# Reading an interface residue by residue: a minibinder on the NikR C-terminal domain

The target is the nickel-binding C-terminal domain of the transcription factor NikR, from Bacteroidota.

Target sequence: MEKKLGAILIVVQDRSAVLKLQEILTKYASIIKSRQGINMQDEGYSVITLVVQGDNDTLNALTGKLGRISGLQAKIISLNIKKEEI

Starting binder: SNEEKFDRAFKKLKELAKLVRKAGERGKSSKKIRKIIRKFVKENPEEMEIYWEVLKAGLELISKEELIEVVAKRFGIRPKNALLLIEVFKELFN

The predicted pose of the binder on its target:
Amino acid sequence: MEKKLGAILIVVQDRSAVLKLQEILTKYASIIKSRQGINMQDEGYSVITLVVQGDNDTLNALTGKLGRISGLQAKIISLNIKKEEI
Amino acid sequence: SNEEKFDRAFKKLKELAKLVRKAGERGKSSKKIRKIIRKFVKENPEEMEIYWEVLKAGLELISKEELIEVVAKRFGIRPKNALLLIEVFKELFN
């Protein structure tokens, strides 16, 4: 099964979205390889960075769910990692 | 699946919130409300631990005071009872 590698930057501007965001990330824990969260309280927002890897359907489901949360912005970068398989 | 486990955990958290809300409406003391929460967590430890991970991750992103208000609004309970819920979860899982 082929897997895609991606990175997601999330900025939470409406603090009330934090629980819904964390609930979704918990549902998709199997494809989240690393996660860092920062409370930028002086700026009035929070930042999460994710490294994700999984099949296309699961990654698309995650990104779709993130896109439907009002009060945050998410940007996704996918990388094509060229690797010779043996 | 993680989604199925989370859905069960969320359903159980909503059940707890209903018990807490009803106890608050009936004027139960903080001591009695803590007892209700403690009993429910002990009866549903796997589901409540899954939701505790959500709350714990939230504390990395927002202050405790902000989390109390967000939990209160999400589950329709008074902020003082959201605080009791967070405290009991922290006590039992940490």
């Amino acid at each position: 099964m082929e897997k895609k590698l991606g990175a997601i930057l999330i900025v939470v501007q409406d603090r009330s979205a934090v629980l819904k965001l964390q609930e979704i990330l918990t549902k998709y824990a199997s494809i989240i390889k690393s996660r860092q969260g920062i409370n930028m309280q002086d700026e009035g927002y929070s930042v999460i960075t994710l490294v994700v890897q999984g099949d296309n359907d699961t990654l698309n489901a995650l990104t779709g769910k993130l896109g439907r949360i009002s009060g945050l912005q998410a940007k996704i970068i996918s990388l094509n990692i060229k690797k010779e398989e043996i | 699946s993680n989604e199925e486990k989370f859905d069960r955990a969320f359903k159980k958290l909503k059940e707890l919130a209903k018990l807490v809300r009803k106890a608050g409406e009936r004027g139960k003391s903080s001591k009695k409300i803590r007892k209700i929460i403690r009993k429910f967590v002990k009866e549903n430890p796997e589901e409540m631990e899954i939701y505790w991970e959500v709350l714990k991750a939230g504390l990395e992103l927002i202050s405790k005071e902000e989390l109390i208000e967000v939990v209160a609004k999400r589950f329709g309970i008074r902020p003082k009872n959201a605080l009791l819920l967070i405290e009991v979860f922290k006590e039992l899982f940490n």

The structures here are computed, and whether each replacement helps, harms or spares binding is likewise a computed judgment, not a measurement.

## Helix 1 at K27, and the neighbors of Q22 and R15

How would N2S/F6Y change the binder's engagement with the target? Both positions sit on the binder's helix 1. N2 rests against the target's K27, while F6 covers the target's E23, T26 and K27. The variant is predicted to strengthen engagement, so it becomes the reference. In the model S2 has no steady contact and Y6 keeps T26 and K27 but not E23, while the binder's E3 now reaches K27. Perhaps tyrosine's hydroxyl suits this polar, charged edge better than a plain ring does, but the two replacements arrive together and can't be credited separately.

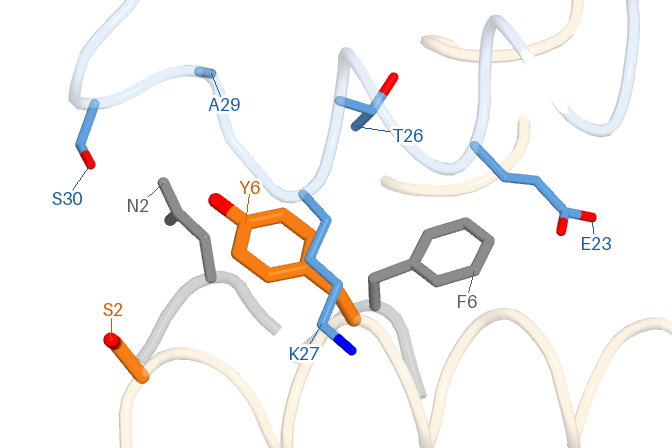
N2S and F6Y near the target's E23, T26, K27, A29 and S30, with the old side chains in gray, the new ones in orange and the target's residues in blue. Each close-up shows one of several predicted models, with close polar atoms joined by dashes; the description keeps to bonds found in a majority of the models.

What's the likely effect of E66L? On helix 4 of the binder, E66 lies along the target's R15 and forms a salt bridge with it. Likely no real change, by the prediction, and the reference keeps E66. L66 still rests against R15 but can't pair with its charge. One reading is that leucine's greasy contact roughly makes up for the lost salt bridge.

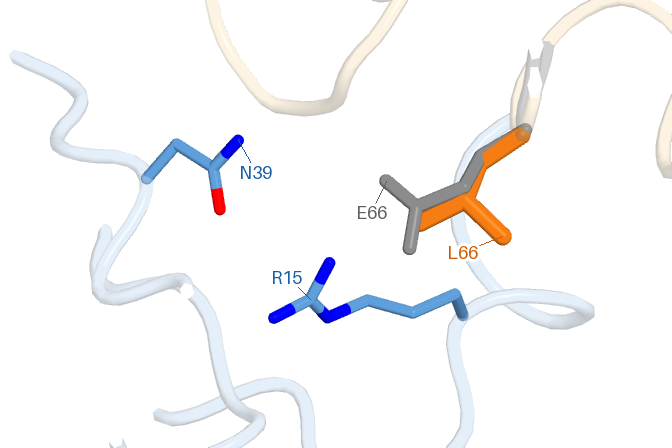
E66L beside the target's R15 and N39.

What is the expected affinity change for the A57L variant? A57, on helix 3, touches the target's Q22, and its backbone hydrogen-bonds to that same residue. A decrease is expected, and A57 stays. L57 keeps both interactions and adds contact with the target's R35, yet the binder's L61 loses its packing against S46 and R74 loses K20. The larger side chain may simply be too bulky for this spot.

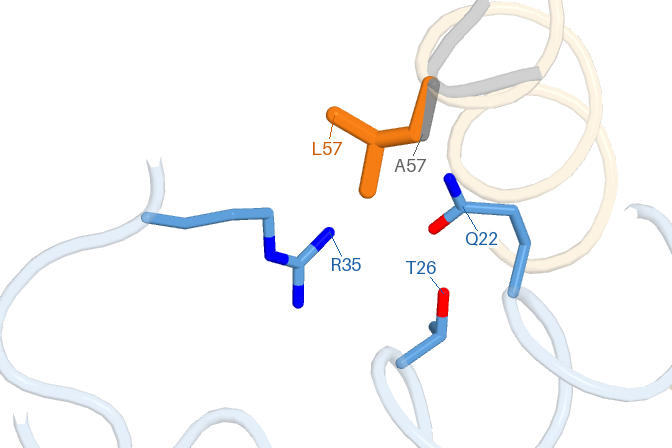
A57L with the target's Q22, T26 and R35.

How would Y6L change the binder's engagement with the target? Y6, brought in with the first variant, covers the target's T26 and K27. The replacement is predicted to weaken engagement, so Y6 remains. That may surprise you, because L6 touches E23 as well as T26 and K27, and the binder's S2 and L61 pick up contacts with K27 and V18. Only A57's backbone hydrogen bond to Q22 disappears. Counting neighbors doesn't explain the result; the loss of tyrosine's ring and hydroxyl may matter more.

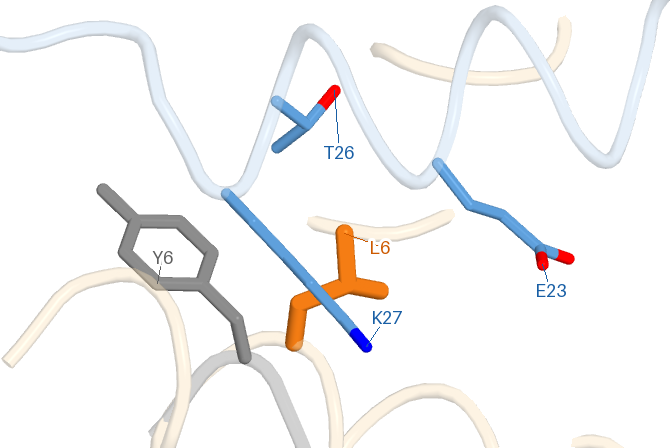
Y6L next to the target's E23, T26 and K27.

## Helix 4 over V18 and L19

What's the likely effect of L67F? L67 is on the binder's helix 4, against the target's L19. Likely a gain in binding, according to the prediction, and F67 enters the reference. The new ring reaches V18 as well as L19. Around it, L61 regains V18 and F75 meets L19, while R74 gives up K20. A larger hydrophobic side chain plausibly covers more of this greasy patch.

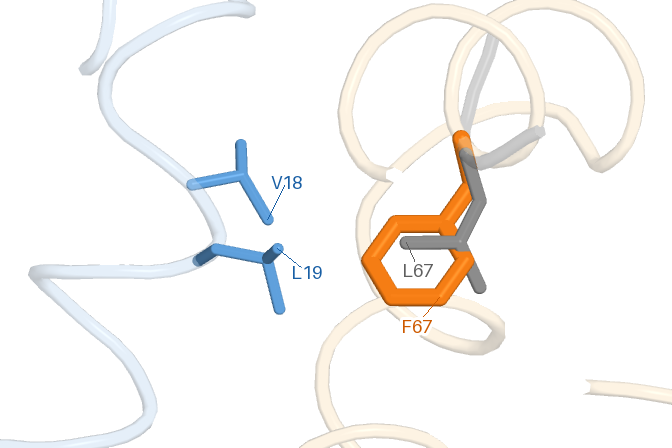
L67F over the target's V18 and L19.

What is the expected affinity change for the F67Y variant? The difference is one hydroxyl on the ring that now covers V18 and L19. A large decrease is expected, and F67 is kept. Y67 still touches L19 but no longer V18, and A57's backbone hydrogen bond to Q22 is lost. The likely problem is polarity: a hydroxyl fits poorly against two hydrophobic side chains.

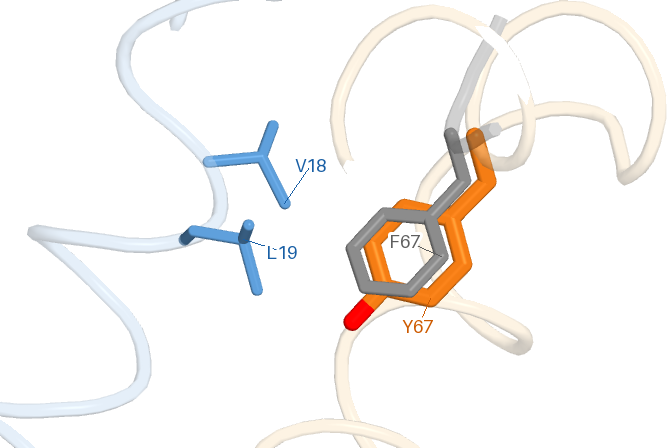
F67Y at the target's V18 and L19.

## Helices 1 and 3 along Q22, E23 and T26

How would Y6L/A57R change the binder's engagement with the target? In the reference, Y6 lies on T26 and K27, and A57 meets Q22 through both its side chain and its backbone. The pair is predicted to weaken engagement, and neither replacement is adopted. L6 again spreads over E23, T26 and K27. R57 holds on to Q22 but also comes close to the target's R35, where two positive charges should repel each other. That is a plausible cost, though this variant can't separate it from the effect of Y6L.

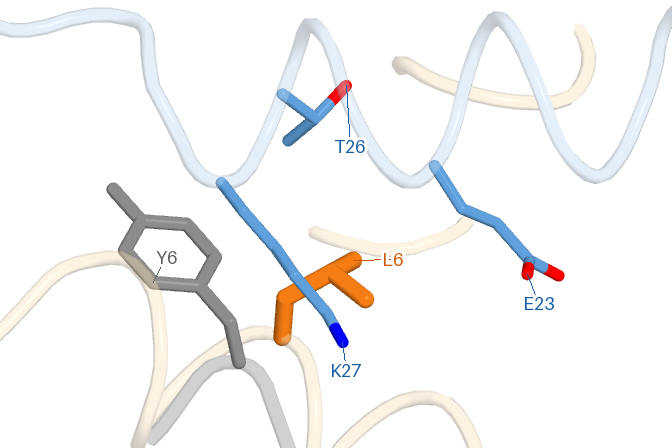
Y6L, from the Y6L/A57R variant, near the target's E23, T26 and K27.

What's the likely effect of V54P/A57L? V54, on helix 3, packs among the target's Q22, E23 and T26; A57 sits one turn further along, at Q22. Likely a loss in binding, the prediction says, so both original residues stay. Yet P54 keeps all three of V54's neighbors, L57 adds R35 to Q22, and E3 even gains a salt bridge with K27. The contacts don't account for the loss. Proline is a poor fit inside a helix and leucine is bulky at 57, but their shares can't be told apart.

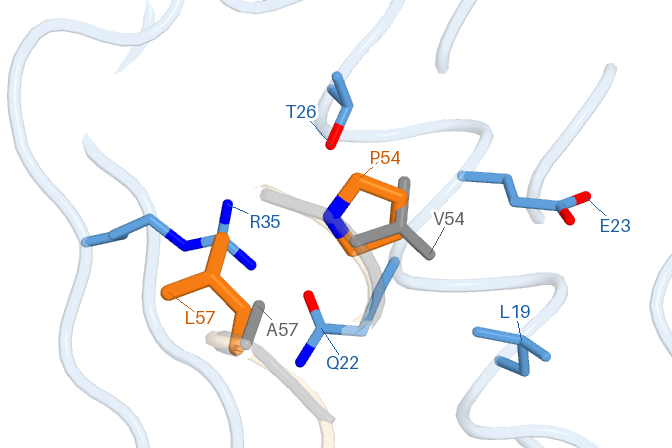
V54P and A57L around the target's L19, Q22, E23, T26 and R35.

## Helix 4 between R15 and L19

What is the expected affinity change for the V70Q/V71I variant? V70 rests on the target's R15, S16 and L19, while its neighbor V71 only grazes L19. A large decrease is expected, and both valines stay. This happens even though Q70's side chain hydrogen-bonds to the backbone of R15 and L19, and I71 sits more firmly on L19. Elsewhere, F10 and Y51 both lose their packing on E23. Placing a polar amide where a hydrophobic side chain had been may cost more than its new hydrogen bonds return, though I71 changes at the same time.

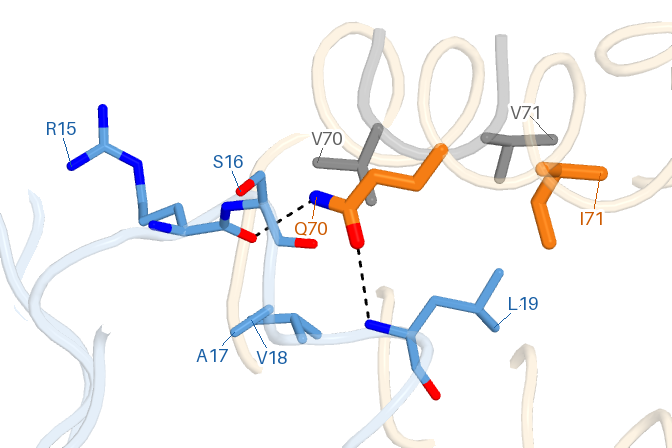
V70Q and V71I along the target's R15, S16, A17, V18 and L19.

## Helices 1 and 3 around E23 and K27

How would D7W change the binder's engagement with the target? D7, on helix 1, forms a salt bridge with the target's K27. The replacement is predicted to weaken engagement, and D7 stays. W7 finds no steady partner on the target at all. Tryptophan is large but uncharged, so the simplest inference is that the favorable charge pairing with K27 is gone and nothing replaces it.

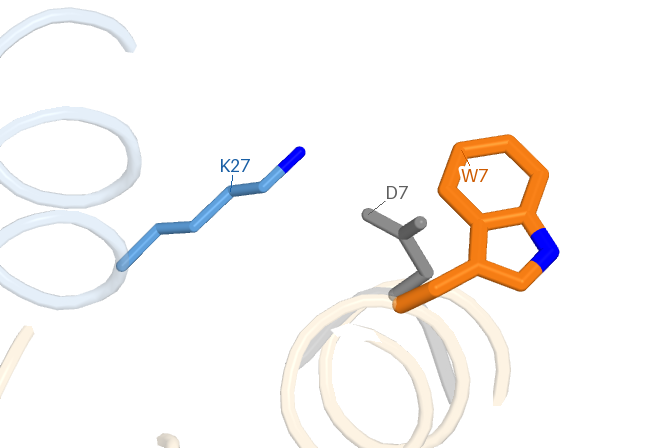
D7W beside the target's K27.

What's the likely effect of Y6K/Y51W? Y6 covers T26 and K27, and Y51, on helix 3, both packs on the target's E23 and hydrogen-bonds to it. Likely a large loss in binding, as predicted, so both tyrosines stay. The model can't place either new side chain reliably, which leaves no new contacts to interpret. Lysine at 6 would bring a positive charge toward the target's K27, one possible source of trouble, but the variant doesn't isolate it.

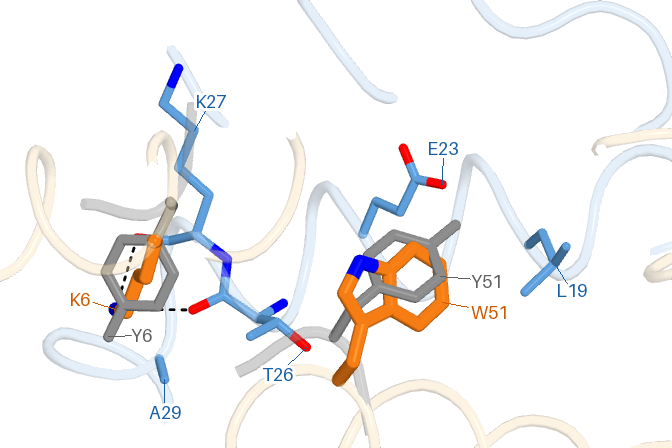
Y6K and Y51W with the target's L19, E23, T26, K27 and A29.

What is the expected affinity change for the F10L variant? F10 lies on helix 1, with its ring against the target's E23. A large decrease is expected, and F10 is retained. L10 hardly reaches E23. Y6 turns to E23 with packing and a hydrogen bond, and S2 hydrogen-bonds to the backbone of K27, but these gains evidently don't compensate in the prediction. Leucine is smaller and lacks the aromatic ring, which probably leaves this stretch poorly covered.

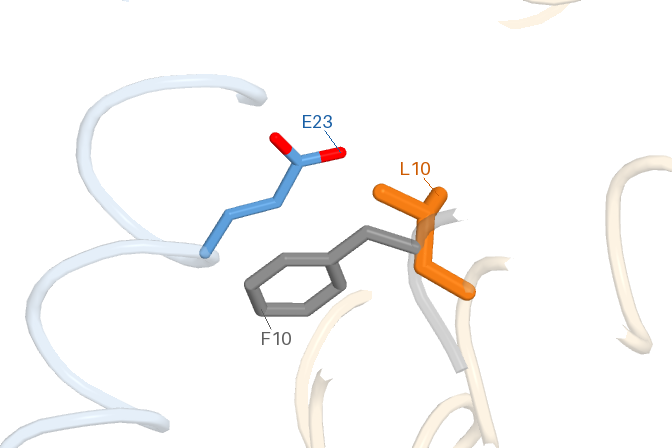
F10L near the target's E23.

How would V54S change the binder's engagement with the target? V54 is the helix 3 valine nestled among Q22, E23 and T26. The replacement is predicted to weaken engagement greatly, so V54 remains. S54 still touches Q22 and E23 and now hydrogen-bonds to T26. A hydrogen bond gained, and still a large predicted loss: the likely lesson is that serine, smaller and polar, gives up hydrophobic contact that one hydrogen bond doesn't repay.

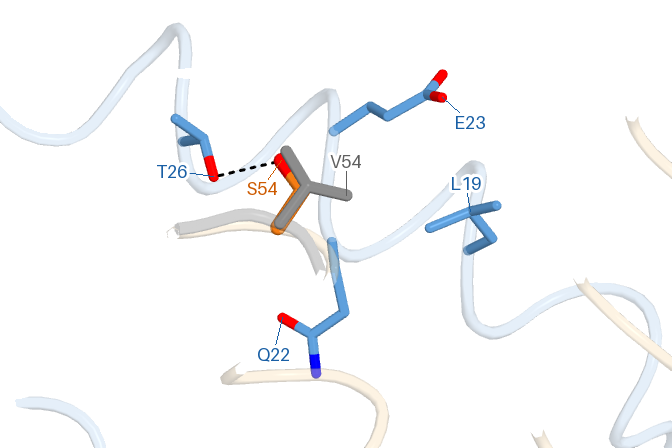
V54S among the target's L19, Q22, E23 and T26.

What's the likely effect of Y6F/F75I? Y6 lies on T26 and K27; F75, near the end of the binder's helix 4, rests on the target's L19. Likely a large loss in binding, by the prediction, and both residues stay as they are. F6 regains E23 alongside T26 and K27, but I75 has no steady contact, and F67 lets go of V18. Losing an aromatic ring from L19 is a reasonable suspect, although Y6F can't be cleared.

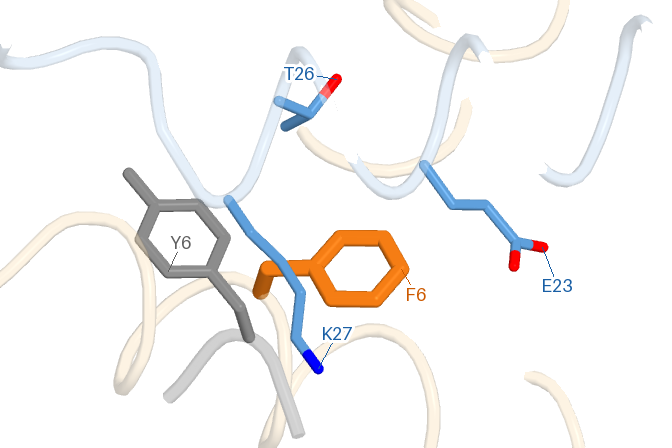
Y6F, from the Y6F/F75I variant, at the target's E23, T26 and K27.

## Helix 3 and the strand residues

What is the expected affinity change for the Y51I/L61F variant? Y51 packs on E23 and hydrogen-bonds to it. L61, further along helix 3, fits against the target's V18, G37, S46 and I48, and its backbone hydrogen-bonds to S46. A large decrease is expected, and the reference keeps both residues. Neither new side chain settles into a dependable position. Isoleucine has no polar group with which to replace tyrosine's hydrogen bond to E23, but the bulkier F61 could be just as much to blame.

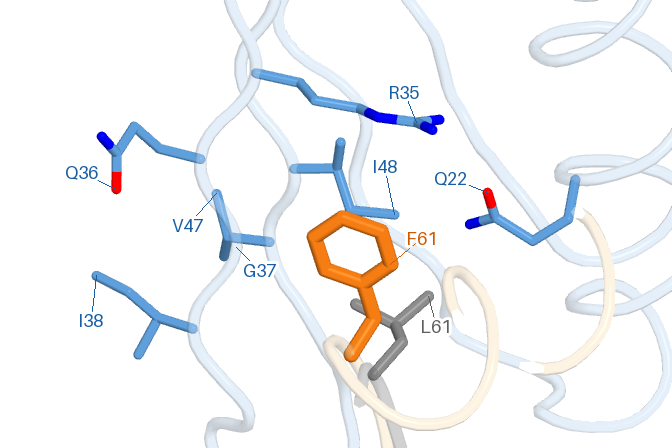
L61F, from the Y51I/L61F variant, by the target's Q22, R35, Q36, G37, I38, V47 and I48.

## The loop, helix 4 and helix 3 again

How would I62A/F67W change the binder's engagement with the target? I62, in the loop after helix 3, rests on the target's R15 and V18, and F67 covers V18 and L19. The pair is predicted to weaken engagement greatly, so neither is taken up. W67 keeps both of F67's neighbors, whereas A62 only skims R15 and N39. E3 gains a salt bridge with K27, without rescuing the design. Alanine's small side chain probably leaves a gap where isoleucine was, but the larger W67 may contribute too.

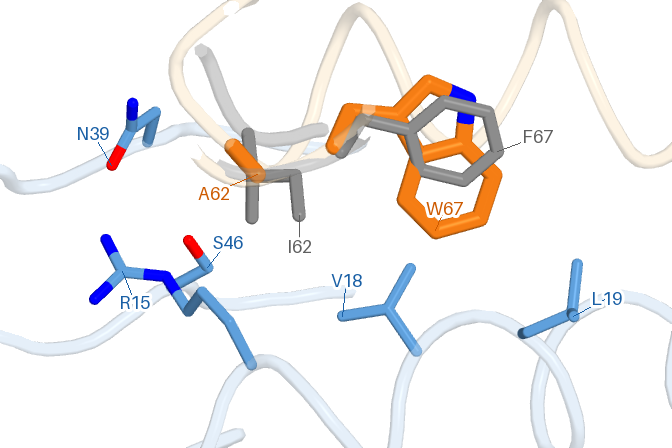
I62A and F67W near the target's R15, V18, L19, N39 and S46.

What's the likely effect of E53F/V54Y? E53 only skims the target's T26, while V54 beside it has firm contact with Q22, E23 and T26. Likely a large loss in binding, as predicted, and both residues stay. The model offers no trustworthy placement for F53 or Y54. Two bulky rings replacing smaller side chains may not fit here, though without a reliable pose that remains a guess.

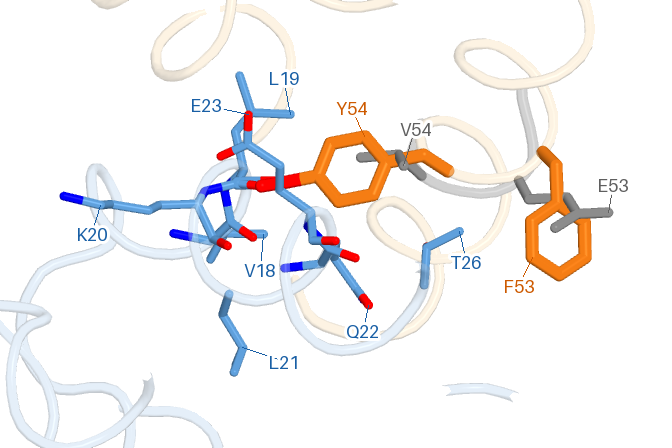
E53F and V54Y around the target's V18, L19, K20, L21, Q22, E23 and T26.

What is the expected affinity change for the A57G/N94Q variant? A57 touches Q22 and hydrogen-bonds to it through its backbone; N94, at the binder's C-terminal end, touches nothing steadily. An increase is expected, and both replacements enter the reference. G57 keeps the backbone hydrogen bond but loses the side-chain contact, and Q94 remains without a partner. No new contact explains the gain. Less bulk at 57 is a plausible reason, though the two replacements weren't tested apart.

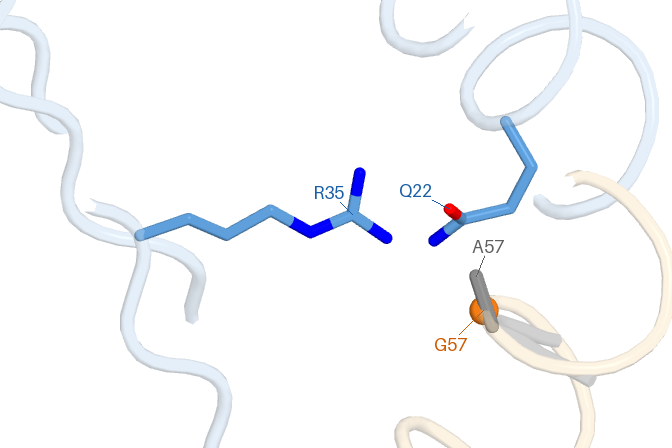
A57G, from the A57G/N94Q variant, with the target's Q22 and R35.

How would F10L change the binder's engagement with the target, now that G57 and Q94 are in place? F10 still has its ring on E23. The replacement is predicted to weaken engagement greatly, and F10 stays. L10 again just grazes E23. Y6 moves onto E23, and S2 and E3 form hydrogen bonds with K27, but G57 loses its hydrogen bond to Q22 and L61 its packing on S46. As before, the smaller, non-aromatic side chain seems unable to fill phenylalanine's place.

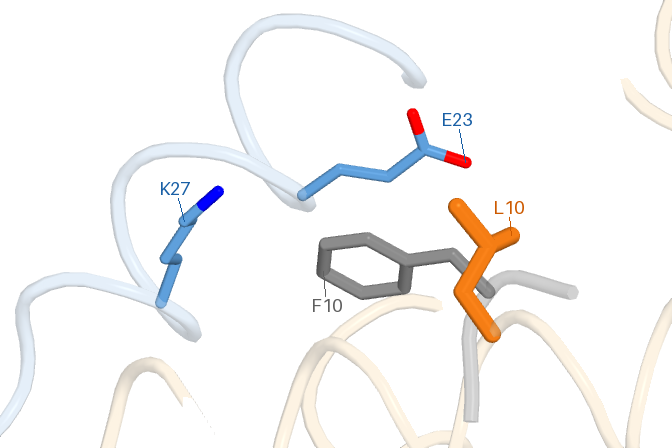
F10L in the new background, near the target's E23 and K27.

## What this target wants from a binder

The overall best design carries N2S, F6Y, A57G, L67F and N94Q, and is predicted to bind far better than the starting one.

Final binder: SSEEKYDRAFKKLKELAKLVRKAGERGKSSKKIRKIIRKFVKENPEEMEIYWEVLKGGLELISKEEFIEVVAKRFGIRPKNALLLIEVFKELFQ

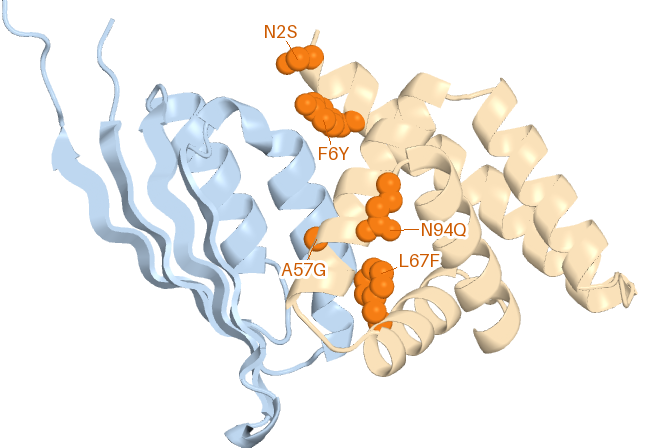
The whole final complex, with the target in pale blue, the binder in pale orange and the side chains that differ from the start as orange spheres.

Begin at the target's V18 and L19. The predictions favor a large, purely hydrophobic ring at binder position 67: phenylalanine does better than leucine, and tyrosine much worse. Tryptophan was tried only alongside I62A, so it remains unsettled. Nearby, valine at 70, isoleucine at 62 and phenylalanine at 75 are the safer choices, though each was challenged only in a pair.

Around Q22, E23 and T26, position 54 favors a compact hydrophobic residue. Serine alone fares much worse, despite its hydrogen bond. Position 10 favors phenylalanine, since leucine fails there in two backgrounds. Y51, which packs on E23 and hydrogen-bonds to it, is worth keeping, but its replacements never came alone. Position 57 favors very little side chain: leucine alone is worse, and the gain with glycine came with N94Q.

At K27, the predictions favor an acidic residue at position 7 and tyrosine rather than leucine at position 6. Whether tyrosine beats phenylalanine there is less certain, because both comparisons involved a second replacement. At R15, position 66 is more forgiving, with glutamate and leucine predicted to be about equal. Toward the strands, L61 meets V18, S46 and I48, and its one replacement came paired with Y51I, so keeping leucine is the cautious choice.

What should a designer avoid? Polar groups set against V18 and L19, extra bulk beside Q22 and R35, and positive charge near R35 or K27, the last resting only on paired variants. Above all, avoid judging a replacement by its contacts alone: several variants here gain contacts or hydrogen bonds and are still predicted to bind less well.